The target is a MoaD/ThiS family protein: MQWQVTIDDDVQKIDLPKGSTASDLVNRLKLHPDGLLVVTDEEKMRPIPLISKLPDMPIRIILVASGG

The starting design is an 80-residue helical minibinder: SSSLRRRLKEVARIALSYFDEDDRAAFEELIDRLLNEASDGVVNSIFKRLARAVTDAEEAGGGFDASAVRREIIEELRRD

Folding the sequences together gives this model.
């Protein structure tokens, strides 16, 4: 199953097994989970807990600690 | 920087849903002040605080302490 994942202006398509969690996505992207938020990529963004199954829709990751 | 302020706006919109309806306009006004008046250091500090609060509320089920978050933003703006 494929998700569209946006980080800032970078859009990627990521293949993960059906039922994959937000943590699985973060690990696949080799990102540090305590330095980001995983949210739905829609007008009213909703946080997706790391243990929760990814919804079938576009995903956005907001980087918290990337200051430089 | 514009990227940092954009990310603060995004996190603030997420956090807004945790405020009682009566407090949302006041919170939005504080965020506007932060975005327009505060230094990058203060903006980054508040951004990290908001992001942490949202993450904790969603993962731990521990709730969002809107009063504490609002008070901390006000304190940071006064120090700046």
């Amino acid at each position: 199953m494929q998700w569209q994942v946006t980080i800032d202006d970078d859009v990627q398509k990521i293949d993960l097994p059906k039922g994959s969690t937000a943590s699985d996505l973060v690990n696949r992207l080799k990102l540090h989970p305590d330095g980001l938020l995983v949210v739905t990529d829609e007008e009213k963004m909703r946080p997706i807990p790391l243990i929760s199954k990814l919804p079938d829709m576009p995903i956005r990751i907001i980087l918290v600690a990337s200051g430089g | 920087s514009s990227s940092l302020r954009r990310r603060l706006k995004e996190v603030a919109r997420i956090a807004l849903s945790y405020f009682d309806e009566d407090d949302r306009a006041a919170f939005e006004e504080l965020i506007d002040r932060l975005l327009n008046e505060a230094s990058d250091g203060v903006v980054n500090s508040i951004f990290k605080r908001l992001a942490r609060a949202v993450t904790d509320a969603e993962e731990a089920g521990g709730g969002f302490d809107a009063s504490a978050v609002r008070r901390e933003i006000i304190e940071e703006l006064r120090r700046d």

The site is a largely hydrophobic surface made of the target's strand residues Leu37, Ile62 and Leu63 and loop residues Met45, Pro47 and Val64, with the acidic Asp8 and Asp9 to one side. The binder rests on it through helix 1 and helix 3. Every structure and outcome here is a computed prediction, and none has been checked by experiment. Each swap is made in the binder and compared with the parent, the best design up to that point.

Consider R6K, in helix 1. Does it raise, lower, or preserve predicted binding? It roughly preserves it, and the parent stays. The binder's Arg6 forms a salt bridge with the target's Asp8. Lysine instead hydrogen bonds to the Asp8 backbone and pairs with Asp9, but also comes near the target's like-charged Arg60. Either positive side chain seems to suit this acidic loop.

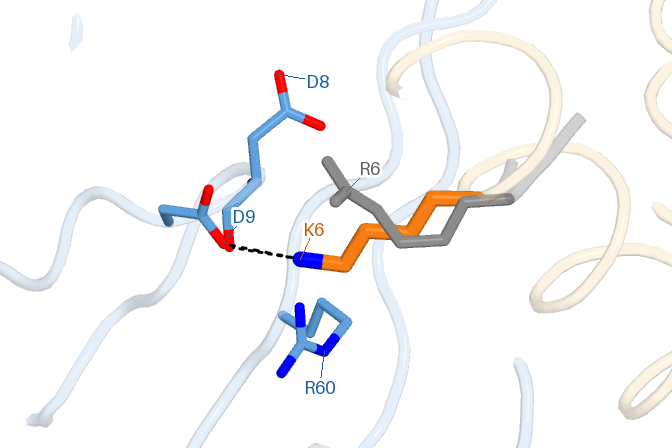
R6K beside the target's Asp8, Asp9 and Arg60, with the old side chain gray, the new one orange and target residues blue. Only one of the repeated predictions is pictured each time, with dashes for its possible hydrogen bonds; the discussion ignores those that don't recur across predictions.

One position along, how does R7D look for binding? Poor; predicted binding deteriorates. The parent's Arg7 lies against the target's Ile62 and hydrogen bonds to the backbone of Leu63. With aspartate, the complex cannot be modelled reliably. A short acid probably fails to reach that backbone, and it brings negative charge toward the target's Asp8.

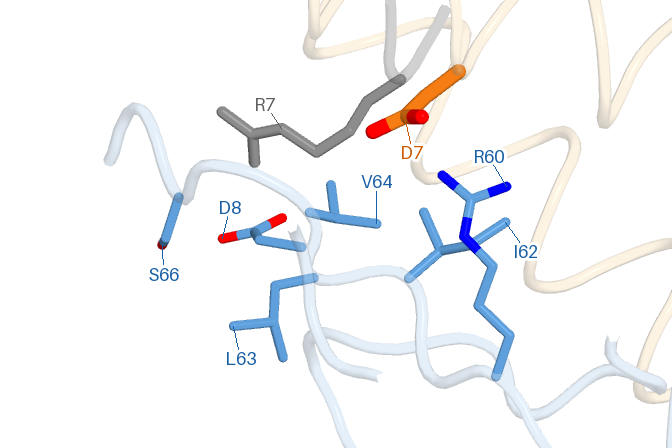
R7D with the target's Asp8, Arg60, Ile62, Leu63, Val64 and Ser66.

Is V11K a neutral change as far as binding goes? No, it is predicted to be detrimental. Val11, on helix 1, makes a hydrophobic contact with the target's Ile62, while the lysine variant has no dependable placement. Pressing a charge against a greasy surface, away from water, is the likely cost.

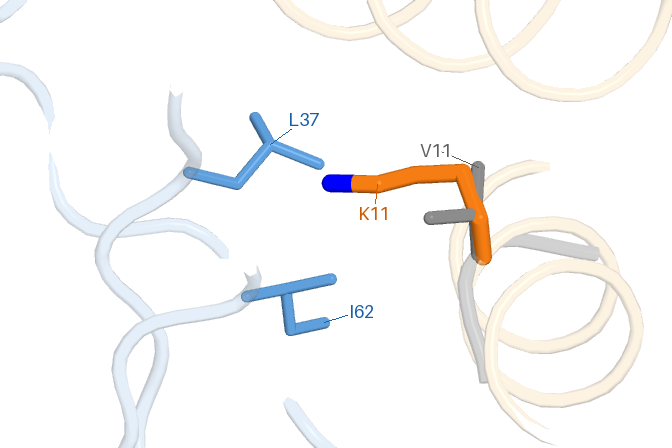
V11K, laid onto the parent's pose, near the target's Leu37 and Ile62.

Does the R6Y/R13F variant still hold onto the target as well as before? No, it is expected to hold on less well. Both swaps replace helix 1 arginines with aromatic rings. Arg6 has its salt bridge to the target's Asp8, whereas Arg13 only grazes Glu43. The variant's position on the target is uncertain, and although losing the bridge is a plausible cause, neither swap can be blamed separately.

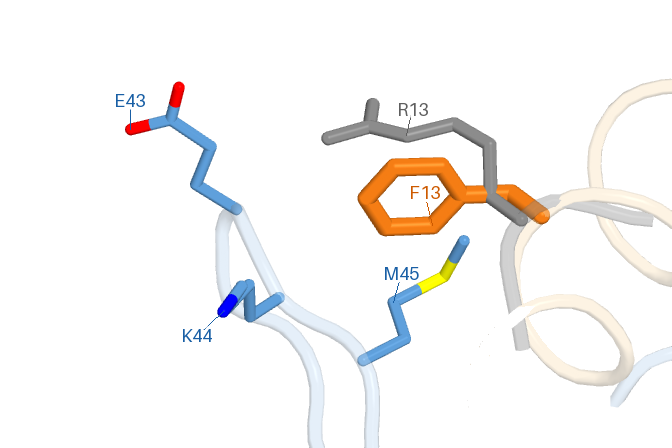
R13F, from R6Y/R13F, near the target's Glu43, Lys44 and Met45.

Over on helix 3, F47R: keep or toss, binding-wise? Toss; predicted binding worsens. The binder's Phe47 covers the target's Ile62, Leu63 and Val64. Arginine yields no trustworthy arrangement of the two proteins, perhaps because a long, charged side chain is hard to accommodate against this nonpolar stretch.

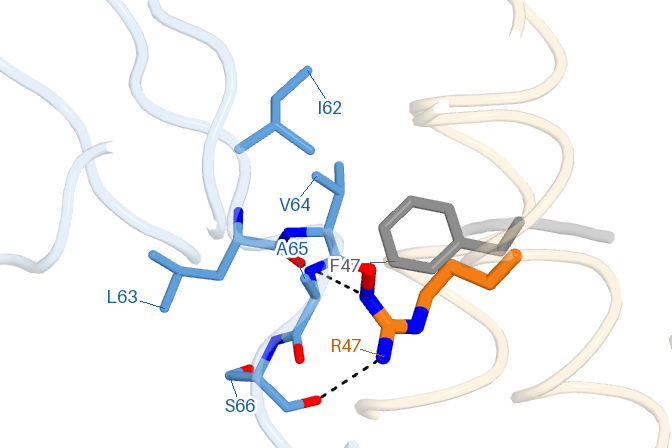
F47R beside the target's Ile62, Leu63, Val64, Ala65 and Ser66.

Now consider F47Y. Does it raise, lower, or preserve binding? It lowers it in the prediction, and the docking is again uncertain. Tyrosine adds only a hydroxyl to the ring that lies on the target's Ile62, Leu63 and Val64. That suggests little room here for extra length or a polar tip.

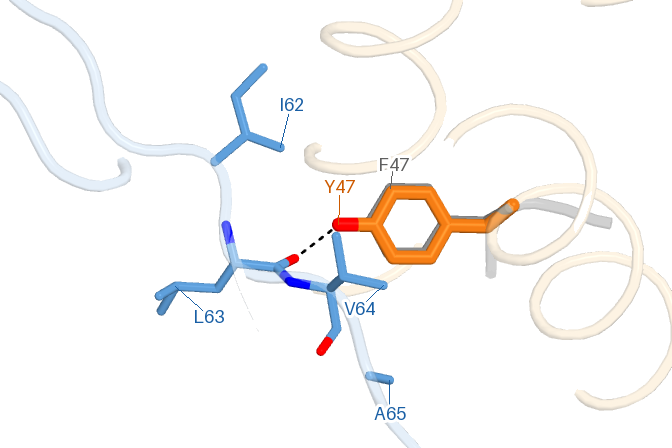
F47Y beside the target's Ile62, Leu63, Val64 and Ala65.

A turn further along helix 3, how does A51V look? Promising: predicted binding improves, and this variant becomes the parent. Alanine touches only the target's Val64, while valine keeps that contact and reaches Leu37 too. Its branched side chain appears to fill hydrophobic space that a methyl group leaves empty.

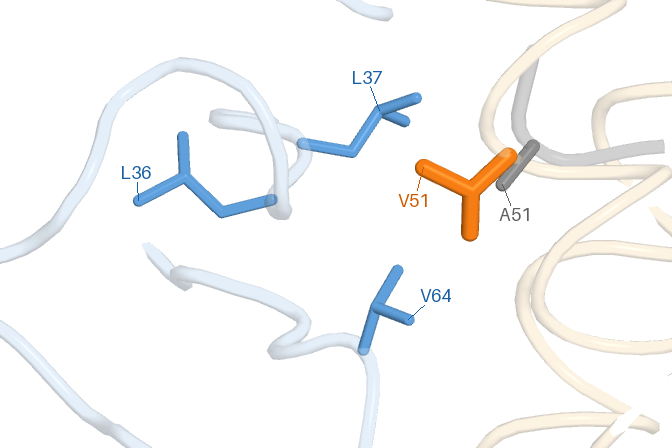
A51V with the target's Leu36, Leu37 and Val64.

Is A66G a neutral change for binding? Yes, about neutral by prediction, so it is not carried forward. Position 66 is in helix 4, and neither residue there makes lasting contact with the target. Elsewhere, the binder's Val11 picks up contact with Ile62 and its Glu10 loses a salt bridge to Arg60, with little net effect.

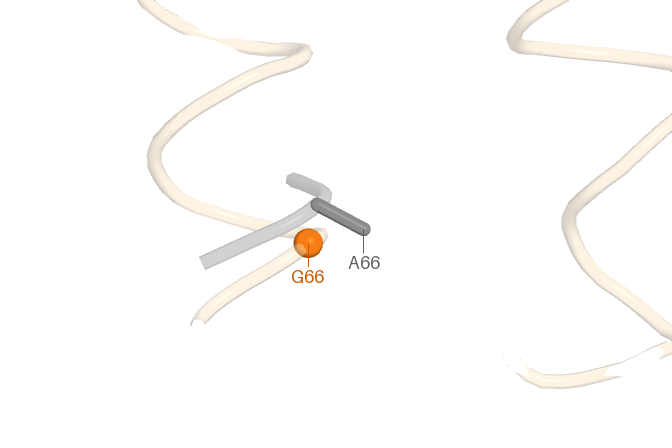
A66G, with no target residue near enough to be drawn.

Does the E58D variant hold onto the target as well as its parent? No, its predicted hold is weaker. Glu58, on helix 3, leans on the target's Pro47, and with aspartate the modelled complex becomes unreliable. The charge is unchanged, so length may be what matters: glutamate has an extra methylene to lay against the proline ring.

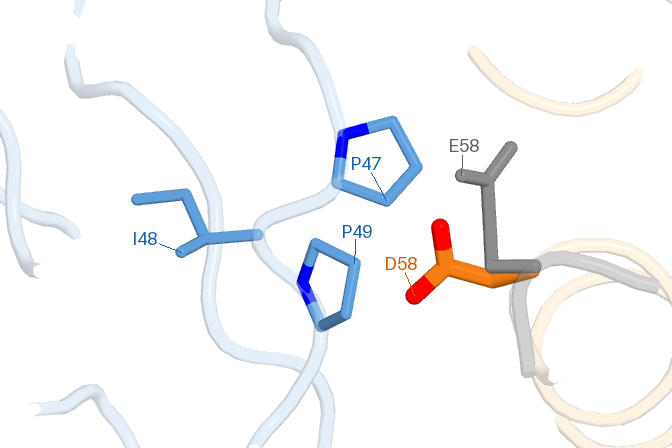
E58D near the target's Pro47, Ile48 and Pro49.

S17D/K48R: keep or toss? Keep; predicted binding improves, and both swaps enter the parent. On helix 1, Ser17 has no stable partner, but aspartate forms a salt bridge with the target's Lys44. On helix 3, Arg48 rests against the target's Val64, as Lys48 does. The new charge pair is the more visible explanation, but the swaps arrive together and the credit cannot be divided.

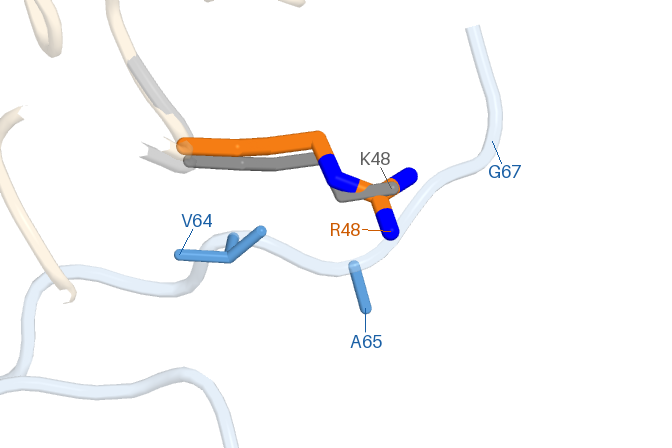
K48R, from S17D/K48R, near the target's Val64, Ala65 and Gly67.

Consider F47G. Does it raise, lower, or preserve binding? It is predicted to raise it, and Gly47 joins the parent. The ring's contacts with the target's Ile62, Leu63 and Val64 shrink to a faint touch on Val64. Meanwhile, the binder's Glu10 gains Ile62, and its Val51 gains Gly35 and Leu36. Removing the ring may let the helices settle more snugly. A crowded spot would also fit the earlier results with arginine and tyrosine, both longer than phenylalanine.

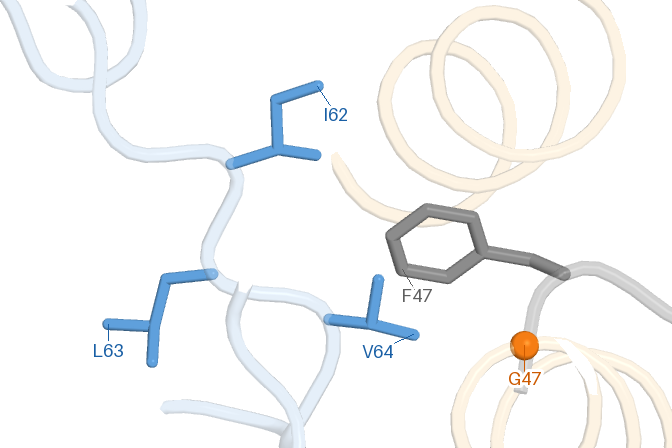
F47G beside the target's Ile62, Leu63 and Val64.

Near the start of helix 1, how does S3R look? Unremarkable, with predicted binding about unchanged, so the parent stands. Serine has no persistent contact, while arginine reaches the target's Asp8. It lies against that residue without forming a salt bridge, and such a peripheral touch apparently adds little.

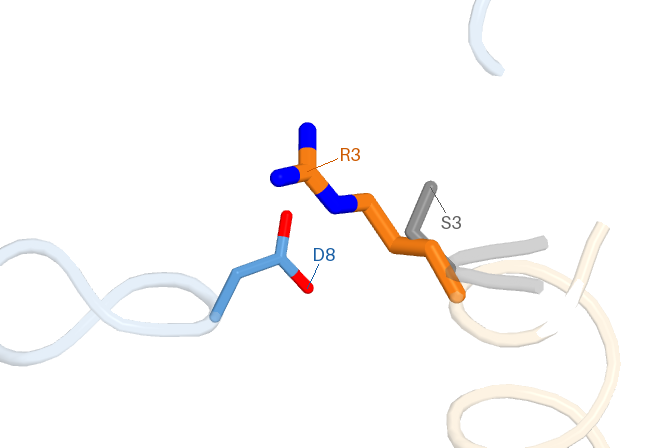
S3R near the target's Asp8.

Is Y18V a neutral change? No, it is predicted to be severely detrimental. Tyr18, on helix 1, just brushes the target's Pro47, and valine loses even that. The binder's Glu10 also lets go of Ile62, and its Glu59 loses a hydrogen bond to the backbone of the target's Leu50. So light a direct contact hardly explains so large a drop. The ring may instead brace the binder's helices in the arrangement the interface needs.

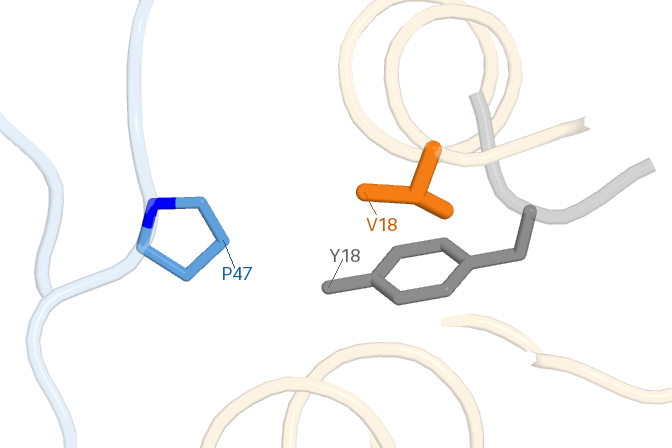
Y18V near the target's Pro47.

Does the R7K variant hold on as well as before? Yes, and even better by prediction, making it the new parent. By now Arg7 forms a salt bridge with the target's Asp8 and hydrogen bonds to the Leu63 backbone. Lysine does both, but lies against Leu63 rather than Val64. The binder's Arg48 gains a hydrogen bond to the Val64 backbone, while Arg6 loses its bridge to Asp9 and Glu10 its contact with Ile62. The slimmer cation may fit better, though these mixed changes leave the reason open.

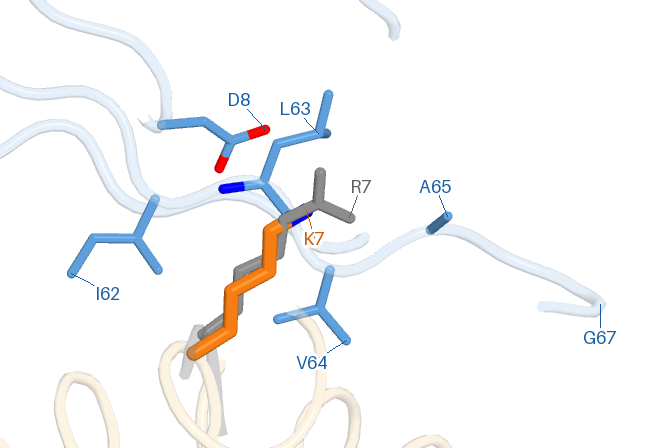
R7K with the target's Asp8, Ile62, Leu63, Val64, Ala65 and Gly67.

T55Q, on helix 3: keep or toss? Either would do, since predicted binding is essentially unaffected, and the parent retains threonine. Thr55 skims the target's Leu36 and Leu37, whereas glutamine hydrogen bonds to the backbone of Pro33 and Leu36. Such bonds often just replace bonds to water, which may be why they bring no clear gain.

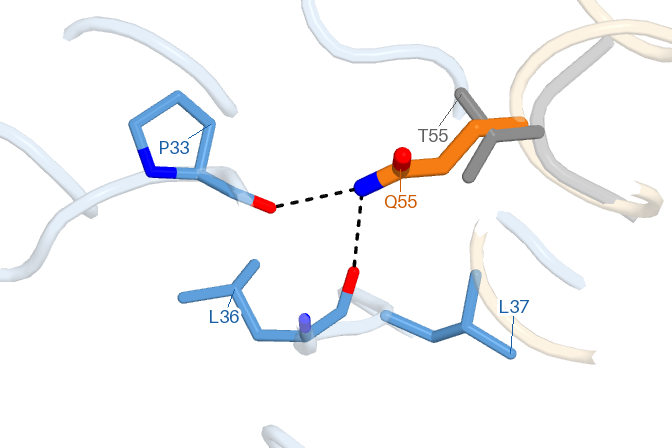
T55Q near the target's Pro33, Leu36 and Leu37.

Consider Y18F. Does it raise, lower, or preserve binding? It approximately preserves it in the prediction, and the parent is unchanged. Phenylalanine sits more fully on the target's Pro47 than tyrosine does, and the binder's Lys7 adds contact with Ile62. Set beside the valine result, this suggests that the large ring matters and the hydroxyl is dispensable.

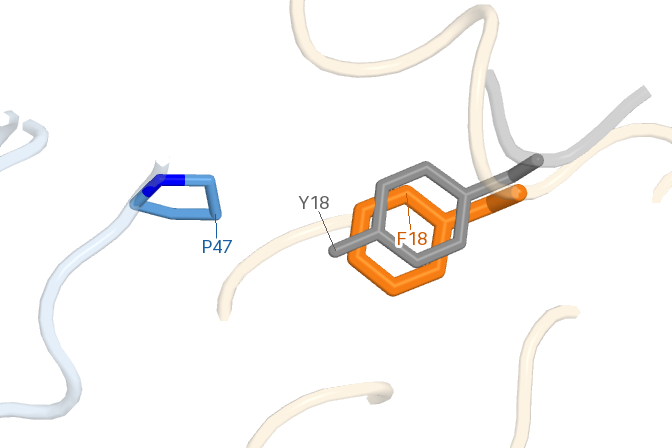
Y18F near the target's Pro47.

How does S2A/K7R look for binding? Poor; predicted binding declines, and the pair is dropped. Neither residue at position 2 engages the target consistently. Arg7 keeps the bridge to the target's Asp8 and the bond to the Leu63 backbone, but lacks lysine's packing against Leu63, while the binder's Val11 gains Ile62. The earlier single swap favored lysine, so K7R is the likelier cause, although S2A is not tested alone.

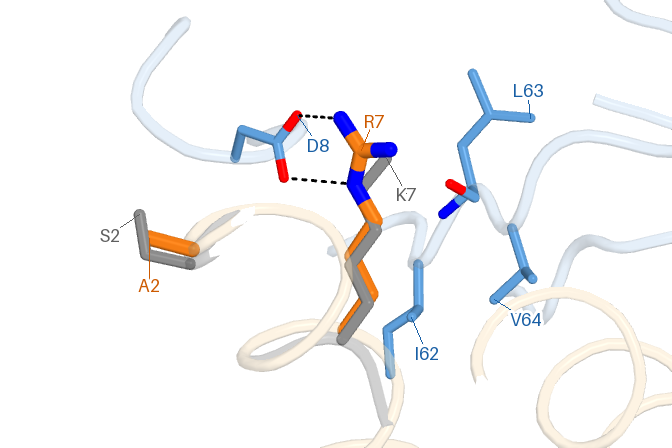
S2A/K7R, with the target's Asp8, Ile62, Leu63 and Val64.

The best design overall carries R7K/S17D/F47G/K48R/A51V: SSSLRRKLKEVARIALDYFDEDDRAAFEELIDRLLNEASDGVVNSIGRRLVRAVTDAEEAGGGFDASAVRREIIEELRRD

It is predicted to bind far better than the starting design, and its interface is modelled with confidence.

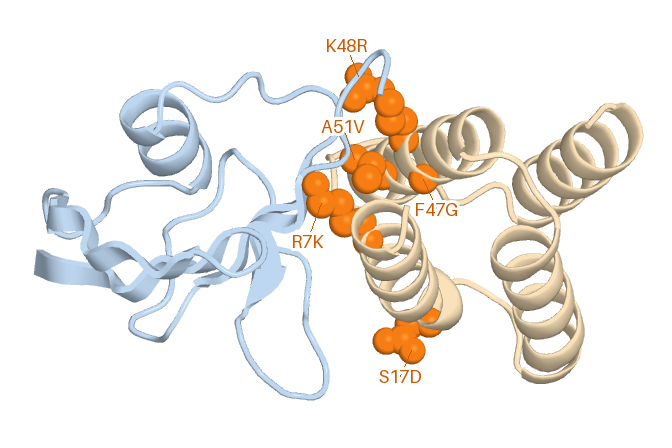
The final complex, with the target pale blue, the binder pale orange and the side chains that differ from the start as orange spheres.

What, then, does this target want from a binder? The predictions favor a hydrophobic center, with the binder's Ile14, Val51 and Val54 gathered around the target's Leu37 and extending to Gly35, Leu36, Met45 and Pro47. The binder's Glu10 and Glu58 lend their stems to Met45 and Pro47, respectively. Position 51 does better with valine than alanine, and position 47 does best with no side chain, among the residues tried. Position 18 calls for an aromatic ring, either tyrosine or phenylalanine.

Around that center, the predictions favor matched polar groups. Lysine at binder position 7 meets the target's Asp8 and the Leu63 backbone, and either lysine or arginine serves at position 6. Asp17 and Arg48, supported only as a pair, engage the target's Lys44 and its Val64 to Ser66 loop, while the binder's Asn44 hydrogen bonds to the Ala65 backbone. The things to avoid, on these predictions, are an acid at binder position 7, lysine at 11, arginine or tyrosine at 47, a shorter acid at 58, aromatic rings at 6 and 13 together, and above all a small side chain such as valine in place of the ring at 18.